# Tuning a nanobody against an ArsR-type domain

The starting design is a nanobody that sits against a bacterial HTH arsR-type domain-containing protein, using both its CDRs and its framework.

Target: MSMQPGDETESTPHRHPPRSASGQPPASAMERTAQLFRALGDTPRLRLLHLLLEGEWCVSELVATTGEKFSTMSQRLRILRSEGLVNRRRDGNHIFYSLQDQHVADLIRTAVAHAMELESVDVPIDPNTDAD

Starting nanobody: EVQLVESGGGVVQPGGSLRLSCAASGSIERIYRMAWYRQAPGKQRELVALILSSGITGSADSVKGRFTISRVNAKDTVYLQMNSLRPEDTALYYCYMYMKVGGEKGGYWGQGTLVTVSS

The two are predicted to dock like this:
């Protein structure tokens, strides 16, 4: 909470949290982050989240694209929603899903991009070009 | 302003074929998905088939093996080849595209083209 100018003397003391305390997230935030990563550690969930990078999808579109059963897709979406990874919106008789927010989108995009970079460096090295 | 215009609907005998087409016009930045939906009398609108910009396709179980969705990469046009048509395929068929227009992503619908399958 910042001090208002009208509440100040000529030199307003600021209360700053200790650098080590203010530089570290609370234990509950680290636990929640770990839970988030555990929820993401599933290839079918990651593929679904990757599809959702293209915006909002209804369940029928996801089923048609993936070839999975409607019940399996619905359950996976319910789990992802309970983990705070996707939003649900009803429009008449259709239910649409999208990523929770830009933070989730950036997380998925960055993780996949990093994984693709690792695949690129796995190209076999020519014995005559050791610097590759 | 973006417009989707369907064509190719009509009346056909059971077992017959029709080919639907849909062209998008306007200032479109990117198309992410193209799809066909249908709505039969007294029923809700349902997905028939979709195609991603990558070329990956998907379809409803009720039309697998009979309907084929396709697109022309150089055009903002999607097609639906409908073979072995049945009376239960009778519906108003809608073109749908999820696209970016004016910096915003959203779904856009055509007005629909009627397909009637009757003897």
């Amino acid at each position: 909470m910042s001090m208002q100018p009208g509440d100040e003397t000529e030199s307003t003391p600021h209360r700053h949290p200790p650098r080590s305390a203010s530089g570290q997230p609370p234990a509950s935030a680290m636990e929640r982050t770990a839970q988030l990563f555990r929820a993401l550690g599933d290839t079918p969930r990651l593929r679904l989240l990757h599809l959702l990078l293209e915006g909002e999808w209804c369940v029928s579109e996801l089923v048609a694209t993936t070839g999975e059963k409607f019940s399996t897709m619905s359950q996976r979406l319910r789990i992802l929603r309970s983990e705070g990874l996707v939003n649900r919106r009803r429009d008449g008789n259709h239910i649409f899903y999208s990523l929770q927010d830009q933070h989730v989108a950036d997380l998925i995009r960055t993780a996949v991009a990093h994984a693709m970079e690792l695949e690129s460096v796995d190209v076999p090295i020519d014995p005559n070009t050791d610097a590759d | 302003e973006v417009q989707l215009v369907e064509s190719g609907g009509g009346v056909v005998q059971p077992g017959g074929s029709l080919r639907l087409s849909c062209a998008a016009s306007g200032s479109i930045e990117r198309i992410y998905r193209m799809a066909w939906y249908r709505q039969a009398p007294g029923k809700q609108r349902e997905l028939v088939a979709l195609i991603l910009s990558s070329g990956i396709t998907g379809s409803a179980d009720s039309v697998k093996g009979r309907f084929t969705i396709s697109r022309v990469n150089a055009k903002d046009t999607v097609y639906l080849q409908m073979n072995s048509l049945r009376p239960e395929d009778t519906a108003l068929y809608y073109c749908y595209m999820y696209m970016k227009v004016g910096g915003e992503k959203g779904g856009y619908w055509g007005q629909g083209t009627l397909v009637t399958v009757s003897s």

Numbering runs sequentially along each chain, not by an antibody scheme. Structures and binding changes are computed, not measured, and reflect how a prediction model judges each variant's interface.

In CDR1, R33 salt-bridges target E61, hydrogen-bonds to the target's E56 backbone and lies against its W57. CDR2's L52 also meets that tryptophan, while CDR3's Y98 contacts target G55 and E56. From the framework, Y37 hydrogen-bonds to target E61, and Q44 and R45 reach target N93 and H94.

Each step modifies the best design so far, called the parent.

## 1. R33E + Y98N

Under R33E + Y98N, predicted affinity drops sharply. No reliable pose emerges. An acid replacing the partner of target E61 probably brings repulsion, though losing the Y98 ring may also matter.

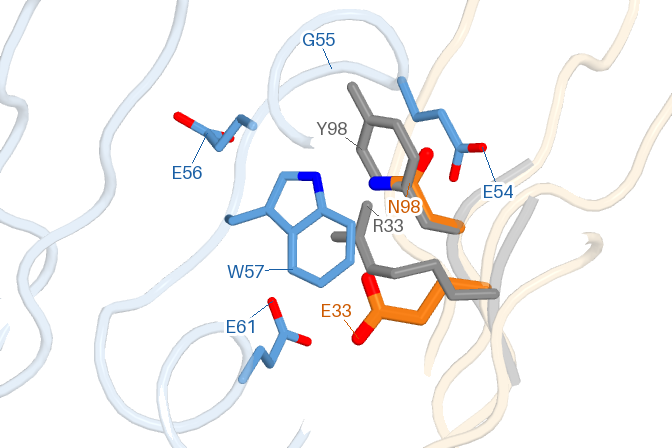
R33E + Y98N on the parent's pose near target E56 and E61, with old side chains gray, new ones orange and target residues blue. These views use one predicted model apiece and draw its polar contacts as dashes; the text goes by what most predictions agree on, which may be fewer bonds.

## 2. L52G + S59L + Y98F

With L52G + S59L + Y98F introduced, modelled affinity falls. The pose shifts, and G52 loses leucine's contact with target W57. F98 still rests on the target but lacks tyrosine's hydrogen bond to the E56 backbone, while L59, like serine, only grazes target A64. Either lost contact could be responsible.

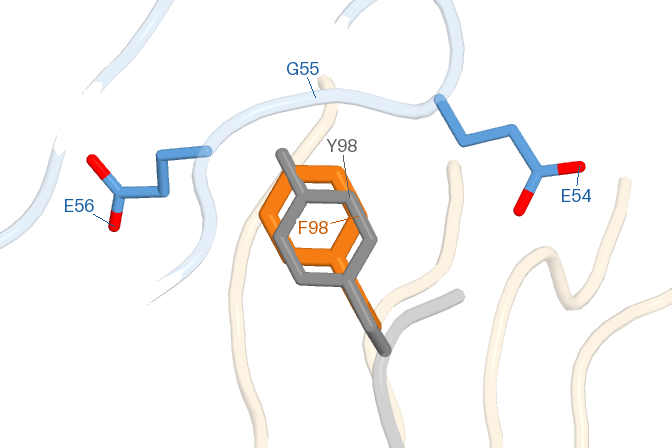
Y98F beside target E54, G55 and E56.

## 3. R33W

Swapped into the parent, R33W severely impairs predicted binding. The model cannot place the binder with confidence. This lone change shows that position 33 matters: tryptophan is bulky and cannot replace the salt bridge to target E61.

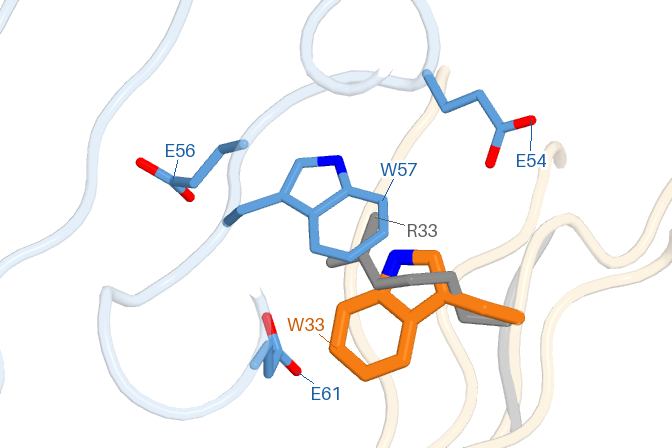
R33W on the parent's pose near target E56, W57 and E61.

## 4. I56M

With I56M, predicted association seems to hold. This CDR2 isoleucine has no consistent target contact, and methionine only brushes target T65, apparently too little to matter. The parent stays.

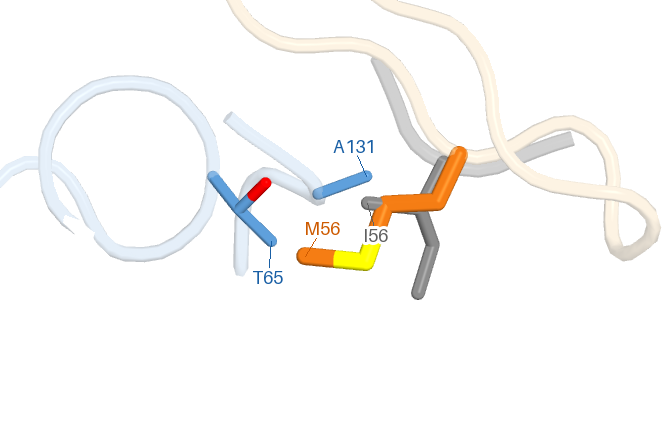
I56M near target T65 and A131.

## 5. R33K + S59F

Under R33K + S59F, predicted affinity goes up, making this the new parent. Lysine keeps the salt bridge and backbone hydrogen bond, and leans on target E61 instead of W57. F59 hardly reaches target A64.

The pose shifts, costing Y98 its hydrogen bond but bringing binder Y37 onto target H94 and binder Y96 onto target F96. R45 adds a backbone hydrogen bond to target N93. The shorter cation may allow this seating, but neither change is tested alone.

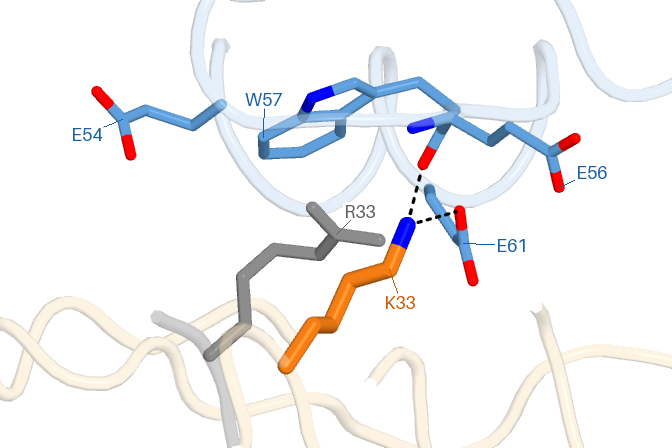
R33K among target E56, W57 and E61.

## 6. G58I + G107D

With G58I + G107D introduced, computed affinity plunges. No trustworthy pose remains. Binder G58 lies close to target A64 and T65, where isoleucine may not fit, and G107 skims target R89. Either glycine might also permit a necessary backbone shape.

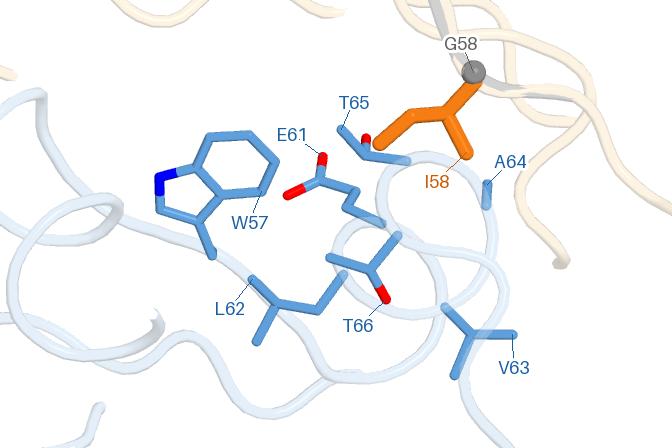
G58I on the parent's pose near target A64 and T65.

## 7. L52G + Y96D + Y98F

Swapped into the parent, L52G + Y96D + Y98F impairs predicted binding. Binder D96 gives up tyrosine's contact with target F96 and brings a like charge near target E61, which is probably unfavorable. G52 again leaves target W57, while F98 keeps its packing. The pose shifts, shedding framework contacts with target N93 and H94.

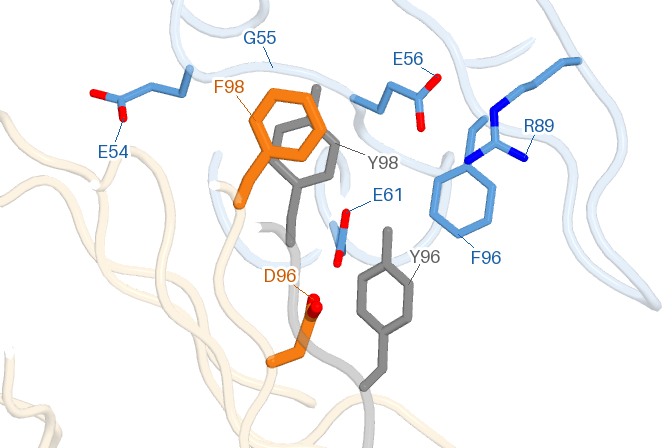
Y96D + Y98F near target E56, E61 and F96.

## 8. G106Y

With G106Y, modelled association seems to deteriorate. Neither residue makes lasting target contact at this CDR3 position. Binder Y96 gains a hydrogen bond to target E56 and R45 loses its bond to target N93, but the contacts offer no clear explanation.

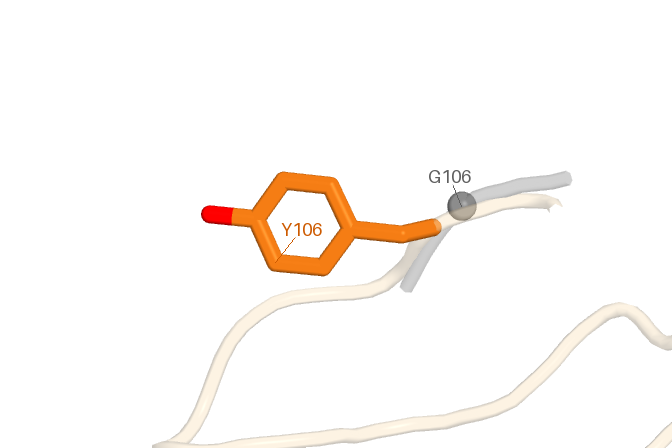
G106Y, with no target residue close enough to draw.

## 9. L52F

Under L52F, predicted affinity rises, and the change is carried forward. Leucine packs only against target W57, whereas phenylalanine also covers target E54. CDR2 neighbors join in: S54 hydrogen-bonds to target E54, I56 rests against it, and the T57 backbone bonds to target T65. The broader ring probably helps seat the loop, although Y98 slips off target G55.

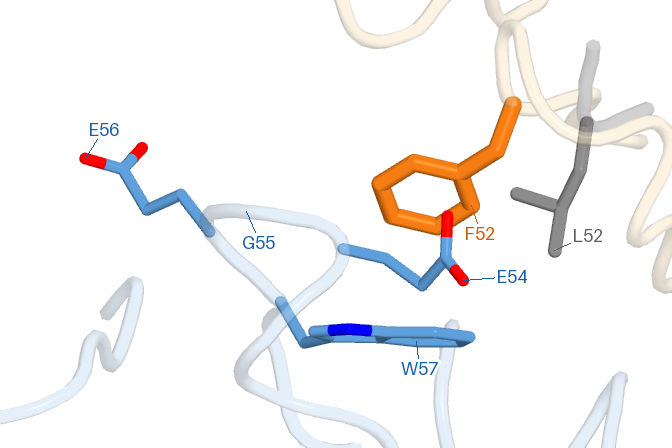
L52F beside target E54 and W57.

## 10. K33D + L50Q + Y98H

With K33D + L50Q + Y98H introduced, predicted affinity falls steeply. The model finds no dependable placement. Charge reversal beside target E61 is the obvious suspect, but the variant also replaces two packing residues: L50 against target W57 and E61, and Y98 against target E56.

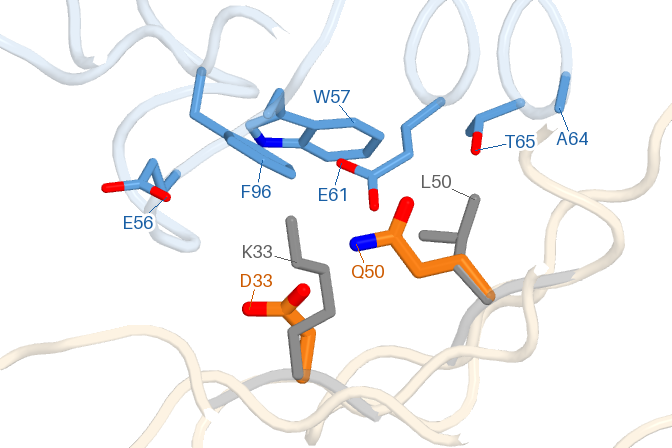
K33D + L50Q on the parent's pose near target W57 and E61.

## 11. Y98S

Swapped into the parent, Y98S weakens predicted binding. Tyrosine lies against target E56, which serine scarcely reaches, and R45 loses its bond to target N93. Since serine also has a hydroxyl, the ring's size and reach seem to be what is missed.

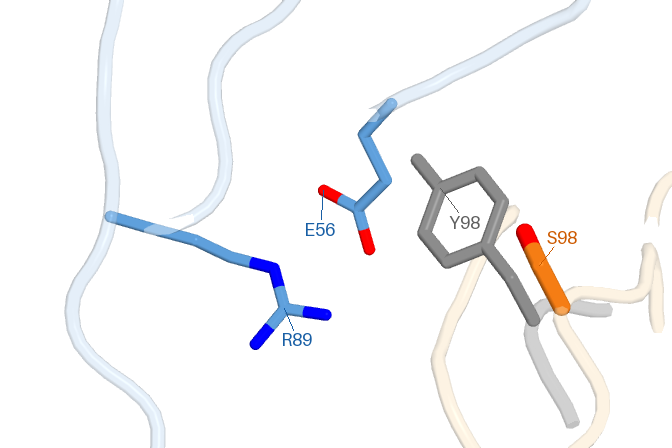
Y98S near target E56 and R89.

## 12. F52H + S54Q + G107W

With F52H + S54Q + G107W, computed association seems to deteriorate badly. H52 keeps target W57 but loses target E54, and Q54 drops serine's hydrogen bond to that glutamate. W107 gains packing on target E56, E61 and F96, yet K33 stops packing against target E61 and the framework releases target N93. The tryptophan may crowd the interface, though the changes cannot be separated.

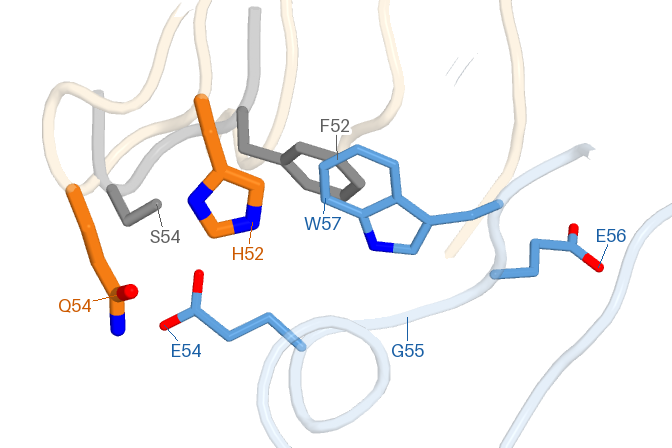
F52H + S54Q near target E54 and W57.

## 13. K33Y + Y98N

Under K33Y + Y98N, predicted affinity goes far down. No convincing pose is found. The variant removes both the cation paired with target E61 and the ring against target E56, echoing the separate losses in steps 3 and 11.

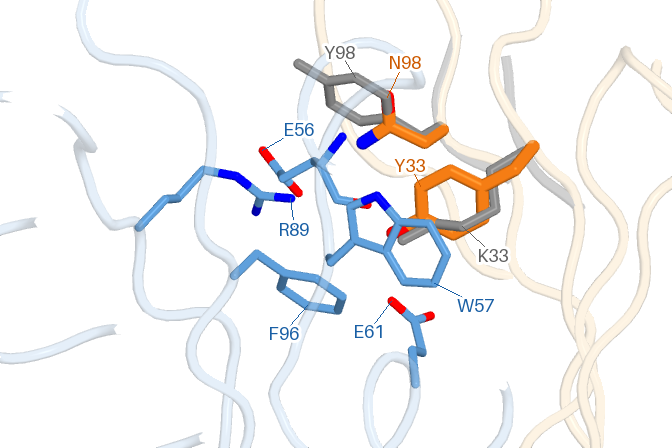
K33Y + Y98N on the parent's pose near target E56 and E61.

## 14. Y32P + F59I + K105N

With Y32P + F59I + K105N introduced, modelled affinity rises, giving a new parent. Position 32 only grazes target E54 before and after, and position 105 has no stable contact. The parent's F59 has by now a backbone hydrogen bond to target A64, which I59 merely brushes. These contacts do not explain the gain. Proline might stiffen CDR1, but that is a guess.

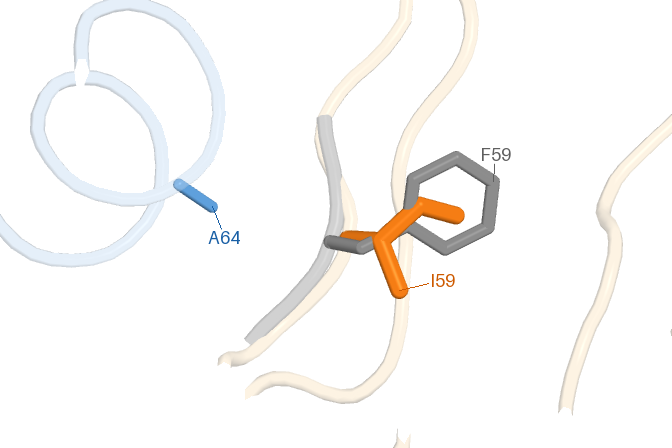
F59I beside target A64.

## 15. I59S + G106N

Swapped into the parent, I59S + G106N leaves predicted binding about the same. Serine skims target A64 as isoleucine does, and N106 loses only glycine's faint touch on target R89. Both look peripheral, and the parent stays.

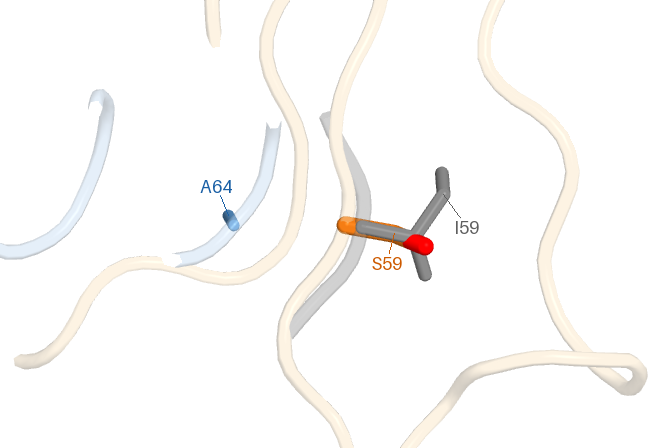
I59S beside target A64.

## What this target wants

The best design comes from step 14 and carries Y32P + R33K + L52F + F59I + K105N. Its predicted binding is far better than the start's, with a confidently modelled interface.

Final nanobody: EVQLVESGGGVVQPGGSLRLSCAASGSIERIPKMAWYRQAPGKQRELVALIFSSGITGIADSVKGRFTISRVNAKDTVYLQMNSLRPEDTALYYCYMYMKVGGENGGYWGQGTLVTVSS

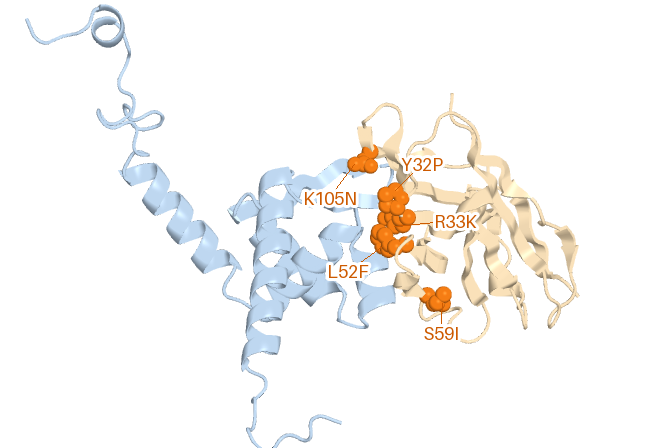
The final complex, target pale blue and binder pale orange, with side chains that differ from the start as orange spheres.

The predictions favor a cation at binder position 33, lysine in the best design, to pair with target E61 and bond to the E56 backbone. They favor phenylalanine at 52, spanning target E54 and W57, with binder L50 and S54 alongside. Tyrosines suit binder positions 96 and 98, covering target F96 and G55/E56 respectively. Framework residues Y37, Q44, R45, L47 and W109, never varied here, complete the interface around target S60, E61, D91, N93 and H94.

The predictions disfavor acids near target E61, aromatics at binder 33, a small residue at 98 and tyrosine at 106. Glycine at 52 and replacements for binder G58 or G107 also look risky, though they appear only in combinations. Binder positions 56 and 59 seem more forgiving.